# Antibody Fv designs against a Streptomyces VOC domain-containing protein

The target is a VOC domain-containing protein from Streptomyces, with the sequence: MPLQMELVAITLDCPDPLALAAFYQQATGFEPHPKSDAEFAGLNREDGLFIGFQRVEDYRAPSWPGQIVLQQLHICFKVVESLDEAEARLLELGAGKPDHQPHGDRARVLTDPAGHPFCIDTR

The starting Fv, numbered sequentially along each chain, is: VH: EVQLQQSGAELVRAGSSVKMSCKASGYTFTSYIMNWVKQRPGQGLEWIGYIRPRSGYTKYNEKFKGKTTLTVDKSSSTAYMQLRSLTSEDSAVYFCARSPYSHLLSEFDYWGQGTTLTVSS VL: DISMTQGTSSLSARLGDRVTISCRASQDVYNYLNWYQQKPDGTVSLLIYYTNKLHSGVPSRFSGSGSGTDYSLTISTLEQEDIATYFCQQDYYLPLTFGGGTKLEIK

Here is the predicted structure of the unmutated complex.
């Protein structure tokens, strides 16, 4: 029998928690946690999921799809805009776009300002 | 056993400064946040601020900025609070209290015994 | 700043009574509400965190409840050692803020 578990939080390492939280706030509209500080920051979704950002010393960005610095995880966001519109907005906010795009027309991989890959998807 | 042992009572003159200590034992000092709380006689509790011992990062209640400096000595597992430009309004019992490091939680799960500060004119 | 109001500053009850202490926040604190006990000798300890979670070693006669702006601490069967002042505290917003305290006395 599976345990009765709920997913309540995910946390990403980064060099600058407040800056990374600001990026995702502007992209998603999720609410900043009012106790966010320079060492740990986060966002609350309306459904109770907390997305945290932990400052680490000597931060090294993921090299995805390379395996020298492994990605920590790979978040996927559903967007209602077209992929072109959503990508353009995210690049304006400070995202990057890696050359490797394994999903064709279905989704796009971008990187946040800390280098974490994430997807946007219209489904 | 987690313990926070605070320095002894202080009687000081107005206009001077004081530095009190909070020595931690029974846990990994750098794995918890250290908070400071003021209690005036017959009054409630006021949060002063915290320090993250690993980095030395501090966050202050705006009410206490300029009055208070929080520091740590990691090698002795000791947190310090300095109060400057003392007035009679600073006469109080001061507590250190630790809180969790993760997920912005801030319940104060262990408290020191308190240091009584009396400021004379 | 979030103000925390404990409507009763002093409360008298008899041994064995069920006692409830209330706490109201000036806005939603999303269940980030803690309870502390201060004994007459000045010693402070955590009783309840996150509305209803008992801190390690706290007797099961203590319980917490509430949501939104309204929270309560209940002592199911009052004992002599429960003579103390009880403080609520919200820990969702900075600055962290405490209620004014409820002094519990036994008749």
């Amino acid at each position: 029998m599976p345990l009765q578990m709920e997913l309540v939080a995910i946390t990403l390492d980064c060099p600058d928690p407040l800056a990374l939280a600001a990026f995702y706030q502007q992209a998603t509209g999720f609410e900043p946690h009012p106790k966010s500080d320079a060492e740990f920051a986060g966002l609350n979704r309306e459904d109770g999921l907390f997305i945290g950002f932990q400052r680490v010393e000597d931060y090294r960005a993921p090299s995805w799809p390379g395996q020298i610095v492994l990605q920590q995880l790979h978040i996927c966001f559903k967007v209602v805009e077209s992929l072109d519109e959503a990508e353009a907005r995210l690049l304006e906010l400070g995202a990057g776009k890696p050359d490797h795009q394994p999903h064709g027309d279905r989704a796009r991989v971008l990187t946040d300002p800390a280098g974490h890959p994430f997807c946007i998807d219209t489904r | 056993e987690v313990q926070l042992q605070q320095s002894g009572a202080e009687l000081v003159r107005a206009g001077s400064s004081v530095k009190m200590s909070c020595k931690a034992s029974g846990y990994t000092f750098t794995s918890y946040i250290m908070n400071w709380v003021k209690q005036r006689p017959g009054q409630g509790l006021e949060w002063i601020g915290y320090i993250r011992p690993r980095s030395g990062y501090t966050k202050y209640n705006e009410k206490f900025k300029g009055k208070t400096t929080l520091t740590v000595d990691k090698s002795s597992s000791t947190a310090y609070m300095q109060l400057r430009s003392l007035t009679s309004e600073d006469s109080a019992v001061y507590f250190c209290a630790r809180s969790p490091y993760s997920h912005l939680l801030s319940e104060f799960d262990y408290w020191g015994q308190g240091t009584t500060l009396t400021v004379s004119s | 700043d979030i103000s925390m109001t404990q409507g009763t500053s002093s409360l008298s009850a008899r041994l064995g009574d069920r006692v409830t202490i209330s706490c109201r926040a000036s806005q939603d604190v999303y269940n980030y509400l803690n309870w502390y006990q201060q004994k007459p000798d000045g010693t402070v300890s955590l009783l309840i965190y996150y509305t209803n979670k008992l801190h390690s070693g706290v007797p099961s006669r203590f319980s917490g409840s509430g949501s939104g702006t309204d929270y309560s601490l209940t002592i199911s069967t009052l004992e002599q050692e429960d003579i103390a002042t009880y403080f609520c505290q919200q820990d969702y917003y900075l600055p962290l803020t405490f209620g004014g305290g409820t002094k519990l006395e036994i008749k």

All structures and changes in binding described here come from prediction, not measurement.

## The CDR3 loops

Heavy-chain Leu105→Trp with light-chain Tyr92→Trp is predicted to make the starting Fv far less sticky toward the target. Leu105 only grazes target Lys35, while Tyr92 rests against target His33 and Pro34 and hydrogen-bonds to Asn44. The variant has no reliable pose. Either indole may be too bulky, and the starting design is kept.

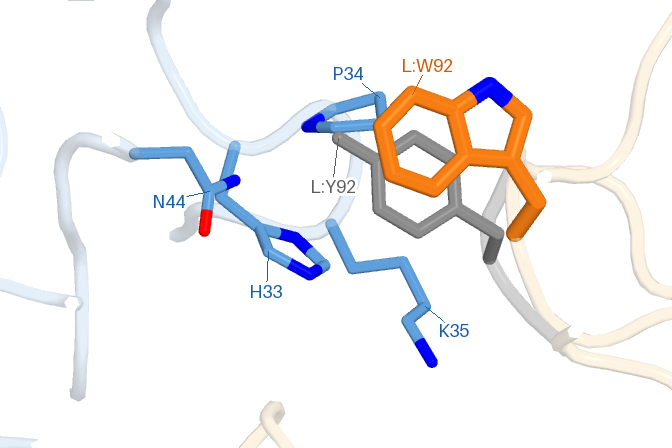
Light-chain Tyr92→Trp near target His33, Pro34 and Asn44, with the old side chain gray, the new one orange and target residues blue. The close-ups each come from a single predicted structure, whose polar contacts are dashed; the discussion ignores those that don't recur across predictions.

With heavy-chain Tyr101→Arg and Leu104→Phe, predicted binding deteriorates. Tyr101 has no stable contact, whereas Arg101 forms a salt bridge with target Asp37 and engages Phe40. Leu104 lies against target Phe50, and Phe104 extends to His33, Lys35, Ser36, Phe40 and Ala41 as well. These added contacts do not explain the loss, and the pair is dropped.

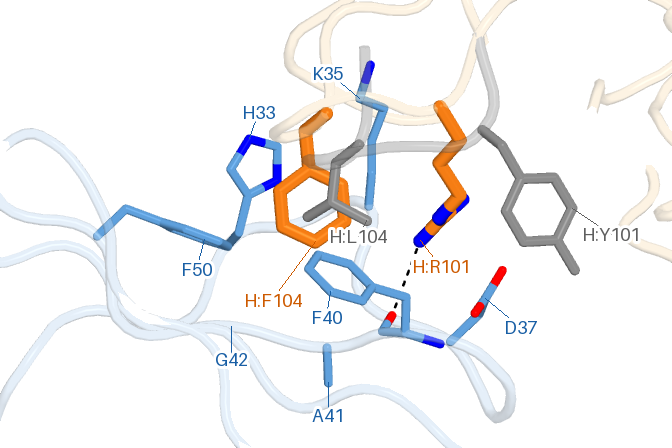
Heavy-chain Leu104→Phe and Tyr101→Arg with target Lys35, Asp37, Phe40 and Phe50.

## CDR-H2 and CDR-L3 along the target loop

For the design carrying heavy-chain Arg52→Met and Tyr57→Lys and light-chain Asp91→Tyr, modelled association is strongly disfavored. Originally, Arg52 pairs with target Asp37, Tyr57 covers Asp37 through Glu39, and Asp91 hydrogen-bonds to Lys35 through backbone. No dependable pose emerges, perhaps because an ion pair and an aromatic surface disappear together. The starting design stays.

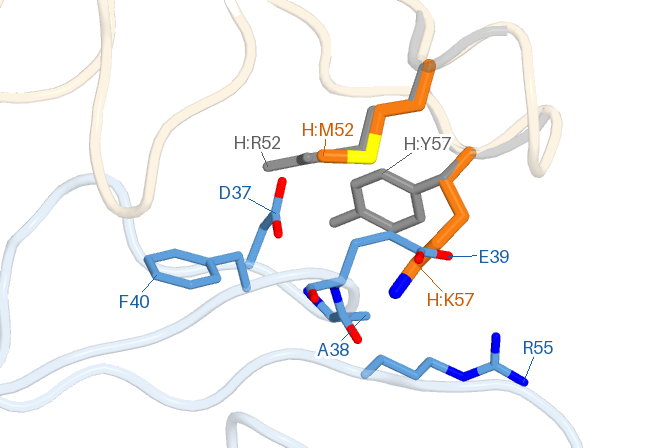
Heavy-chain Tyr57→Lys and Arg52→Met, overlaid on the earlier design's pose, near target Asp37, Ala38 and Glu39.

The computed verdict on heavy-chain Arg52→Lys with light-chain Tyr92→Thr is highly detrimental, and the complex cannot be placed with confidence. Lysine keeps the charge that faces target Asp37 but lacks arginine's broad guanidinium group. Threonine probably cannot replace the ring against target His33 and Pro34. Either could be responsible, and neither is retained.

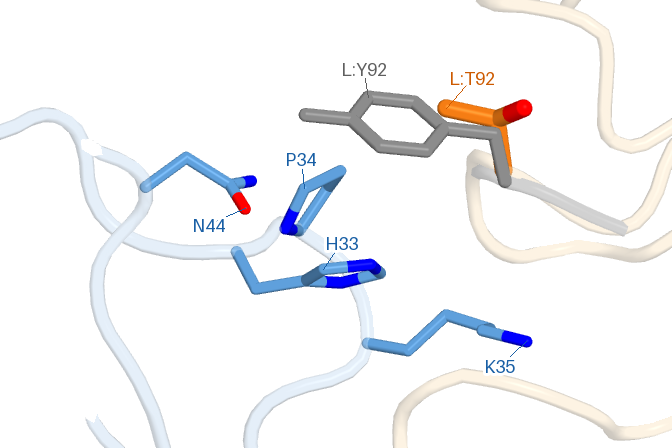
Light-chain Tyr92→Thr, overlaid on the earlier design's pose, near target His33, Pro34 and Asn44.

Upon heavy-chain Tyr50→Pro and light-chain Tyr93→Phe and Leu94→Ile, the complex is predicted to form much less readily. Tyr50 hydrogen-bonds to target Asp37, while Tyr93 and Leu94 lean on Pro34 and Lys35, respectively. The variant's pose is uncertain. Proline is the likeliest culprit, since it removes the hydroxyl and may distort the backbone, but its effect is not isolated. All three are discarded.

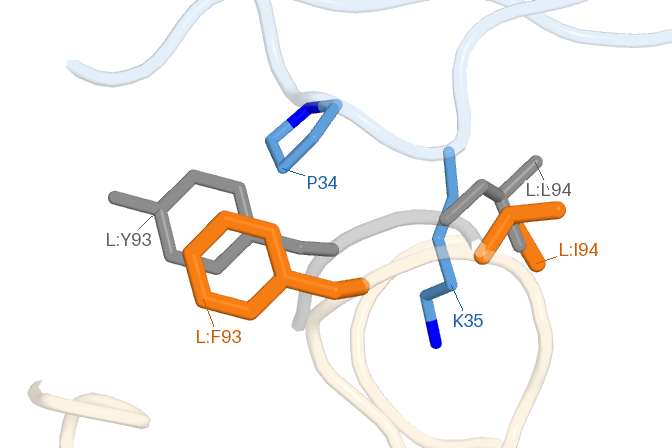
Light-chain Leu94→Ile and Tyr93→Phe beside target Pro34 and Lys35.

## Around target Lys35 and Asp37

The model suggests that heavy-chain Arg52→Tyr, Tyr101→Arg and Ser106→Asp together enhance recognition of the target. Tyr52 trades the salt bridge to target Asp37 for a hydrogen bond and packs against both Asp37 and Glu39. Arg101 now supplies that salt bridge, despite sitting near the like charge of target Lys35. At position 106, a hydrogen bond to Lys35 becomes a salt bridge.

Elsewhere, heavy-chain His103 gains contact with target Ala9 and Phe50, and light-chain Tyr32 hydrogen-bonds to target His33. Matching both charges of the target loop plausibly helps, though no substitution can be credited alone. This becomes the best design so far.

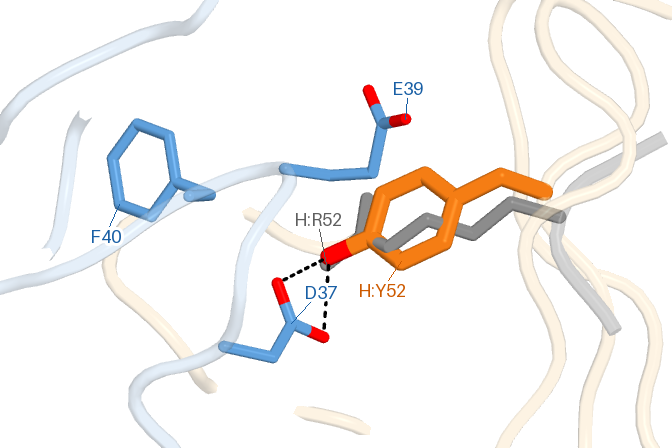
Heavy-chain Arg52→Tyr with target Asp37, Glu39 and Phe40.

## CDR-L1 at the periphery

Light-chain Tyr30→Lys and Tyr32→Thr render the Fv stickier in the prediction than the best design so far. Tyr30 has no lasting contact, and Lys30 merely brushes target Glu31. Thr32 gives up the hydrogen bond and packing with target His33. Long-range attraction to Glu31 may contribute, but the contacts do not account for the gain. Both substitutions are carried forward.

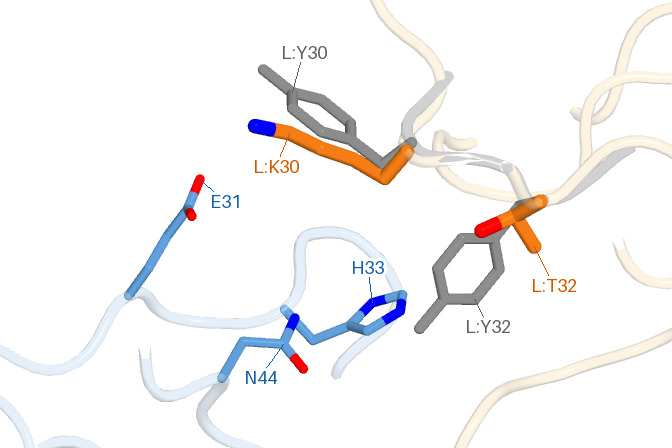
Light-chain Tyr32→Thr and Tyr30→Lys near target Glu31 and His33.

## The hydrophobic patch and its rim

With heavy-chain Tyr52→Ile and Leu104→Gly, predicted binding deteriorates sharply, leaving no trustworthy pose. In the best design so far, Leu104 nestles among target His33, Lys35, Phe40 and Phe50. Glycine would vacate that space and loosen CDR-H3, while isoleucine cannot reproduce the Tyr52 hydrogen bond to target Asp37. Both residues stay as they were.

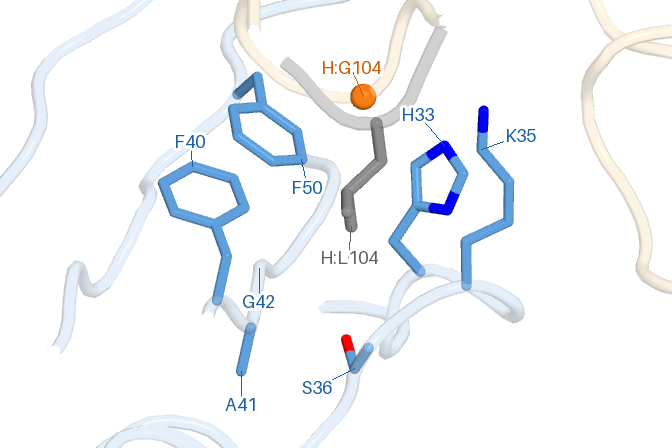
Heavy-chain Leu104→Gly among target His33, Lys35, Phe40 and Phe50.

For light-chain Leu33→Val with Tyr92→Phe, modelled association is about on par with the best design so far. Position 33 makes no persistent contact with either side chain. Phe92 loses the hydrogen bond to target Asn44 but stays against His33 and Pro34, suggesting that the ring matters more than its hydroxyl. The pair is not adopted.

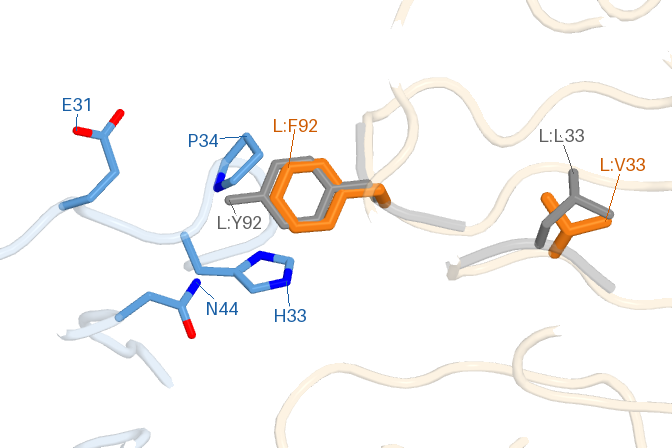
Light-chain Tyr92→Phe and Leu33→Val with target His33, Pro34 and Asn44.

Heavy-chain Ser102→Arg with His103→Arg proves beneficial to computed binding. Position 102 remains without steady contact. Arg103 keeps the histidine's packing on target Ala9 and Phe50 and also reaches Val8. Its longer side chain may cover this nonpolar surface better, although a contribution from Arg102 cannot be excluded. This is now the best design so far.

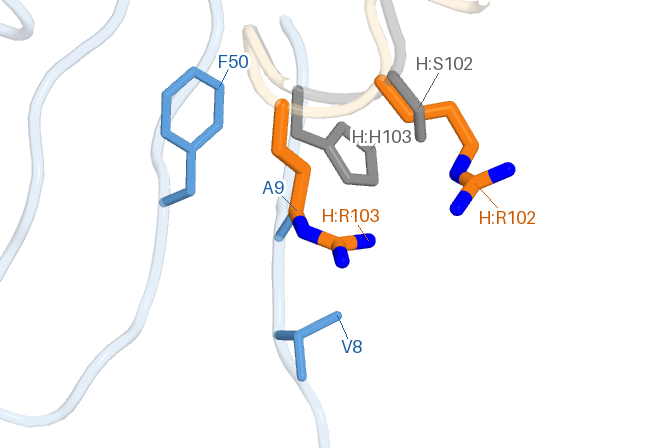
Heavy-chain His103→Arg and Ser102→Arg with target Val8, Ala9 and Phe50.

## The charged loop from Lys35 to Glu39

Upon heavy-chain Tyr57→Ile and Asp106→Trp, the complex is expected to form far less readily. Ile57 retains target Ala38 and Glu39 but loses Asp37, and Trp106 replaces the salt bridge to target Lys35 with packing alone. Heavy-chain Arg101 switches from target Asp37 to Glu39, and Arg103 leaves target Val8. Disrupted charge pairing is a plausible cause, and the design is set aside.

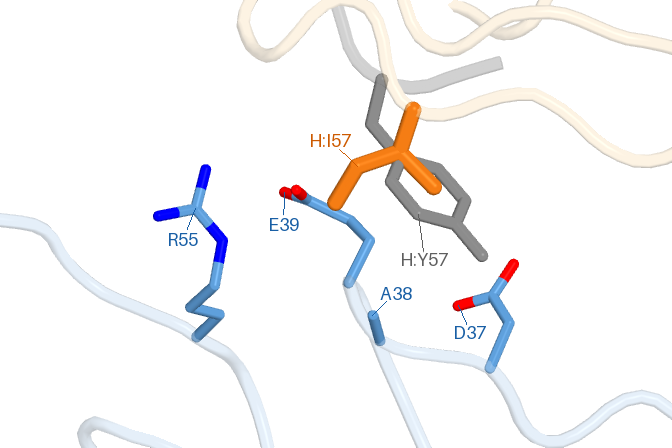
Heavy-chain Tyr57→Ile beside target Asp37, Ala38 and Glu39.

The model suggests that heavy-chain Ser55→Tyr with light-chain Tyr92→Phe hinders recognition. Tyr55 exchanges serine's hydrogen bond to target Glu39 for packing against Glu39 and Glu57. Phe92 touches target His33 and Pro34 just as Tyr92 does, whose Asn44 bond is already absent in the best design so far. Because Phe92 appeared tolerated earlier, the lost serine bond is the likelier cause. Neither substitution is kept.

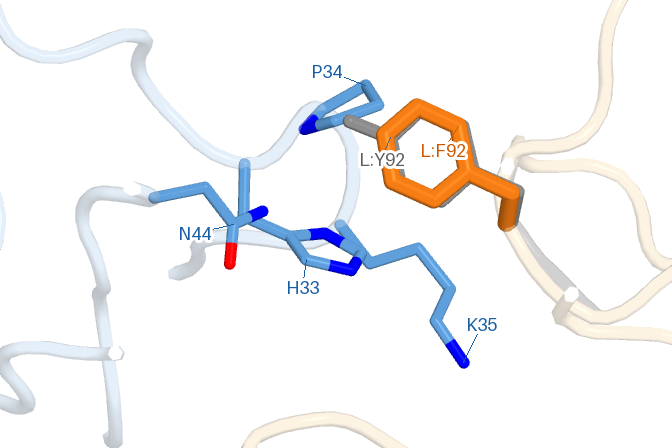
Light-chain Tyr92→Phe near target His33, Pro34 and Asn44.

Heavy-chain Tyr52→Leu and Tyr57→Phe leave the Fv much less sticky in the prediction. Leu52 keeps target Glu39 but loses both its hydrogen bond and packing with Asp37, while Phe57 loses Ala38. The heavy-chain links from Ser55 to target Glu39 and from Arg101 to target Asp37 also break. A new salt bridge between light-chain Lys30 and target Glu31 apparently cannot compensate, so the tyrosines remain.

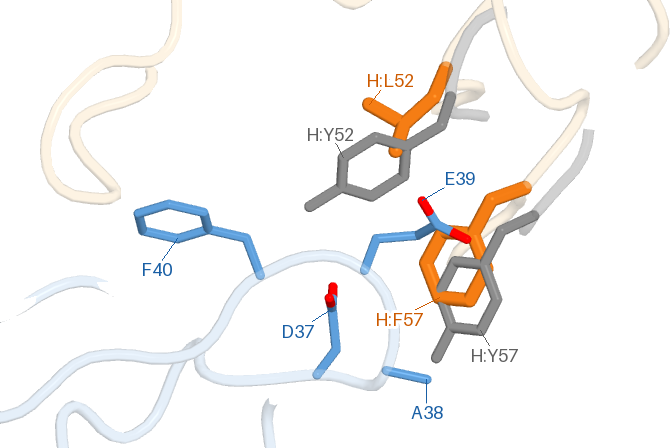
Heavy-chain Tyr57→Phe and Tyr52→Leu with target Asp37, Ala38 and Glu39.

With heavy-chain Tyr52→Arg, Arg101→Tyr and Arg103→Gln, predicted binding deteriorates greatly. Arg52 regains its original salt bridge to target Asp37, but Tyr101 loses its own and only skims Glu39 and Gln54. Gln103 gives up target Val8 and Ala9 and scarcely reaches Phe40 and Phe50, and heavy-chain Tyr57 loses target Ala38. Thinner coverage of both the loop and the nonpolar patch may explain the result, and the design is not kept.

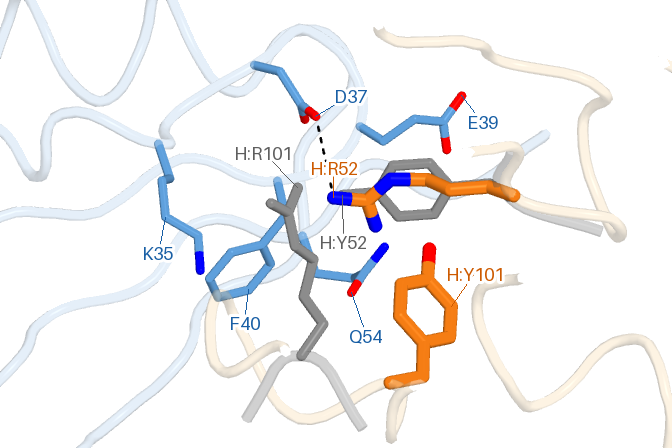
Heavy-chain Tyr52→Arg and Arg101→Tyr near target Lys35, Asp37 and Glu39.

## What the target favors

The best design overall carries heavy-chain Arg52→Tyr, Tyr101→Arg, Ser102→Arg, His103→Arg and Ser106→Asp, with light-chain Tyr30→Lys and Tyr32→Thr. It has a confidently modelled interface and is predicted to bind far better than the starting Fv.

Its sequence is: VH: EVQLQQSGAELVRAGSSVKMSCKASGYTFTSYIMNWVKQRPGQGLEWIGYIYPRSGYTKYNEKFKGKTTLTVDKSSSTAYMQLRSLTSEDSAVYFCARSPRRRLLDEFDYWGQGTTLTVSS VL: DISMTQGTSSLSARLGDRVTISCRASQDVKNTLNWYQQKPDGTVSLLIYYTNKLHSGVPSRFSGSGSGTDYSLTISTLEQEDIATYFCQQDYYLPLTFGGGTKLEIK

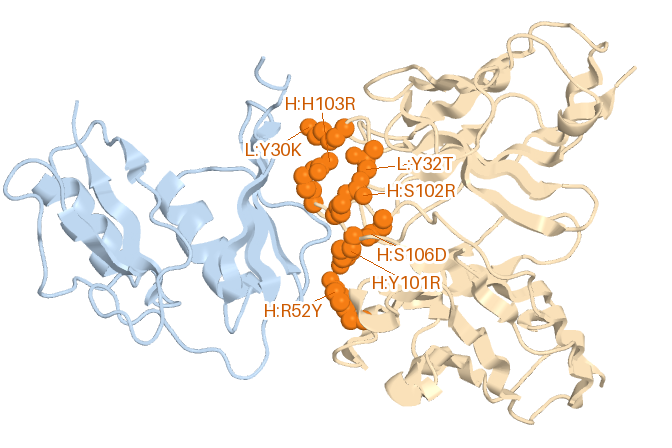
The whole final complex, with the target pale blue, the Fv pale orange and side chains that differ from the start as orange spheres.

The predictions favor a binder that complements the target loop from His33 to Glu39. Target Asp37 is best served by heavy-chain Tyr50, Tyr52 and Arg101, and target Glu39 by the small hydroxyl side chain of heavy-chain Ser55, with Tyr57 lying over both. Target Lys35 suits acidic partners, here heavy-chain Asp106 and light-chain Asp91, alongside packing from light-chain Leu94.

Nonpolar contacts complete the modelled interface. Aromatic rings at light-chain 92 and 93 cover target Pro34, with either tyrosine or phenylalanine apparently acceptable at 92. Heavy-chain Leu104 sits against target Phe40 and Phe50, and the long side chain of Arg103 extends toward target Val8 and Ala9.

The predictions disfavor designs that put aliphatic residues at heavy-chain 52, replace polar partners of the loop with bulk, or swap heavy-chain Leu104 for glycine or phenylalanine and light-chain Tyr92 for tryptophan or threonine. Since substitutions were always made in combination, these position-by-position preferences remain inferences.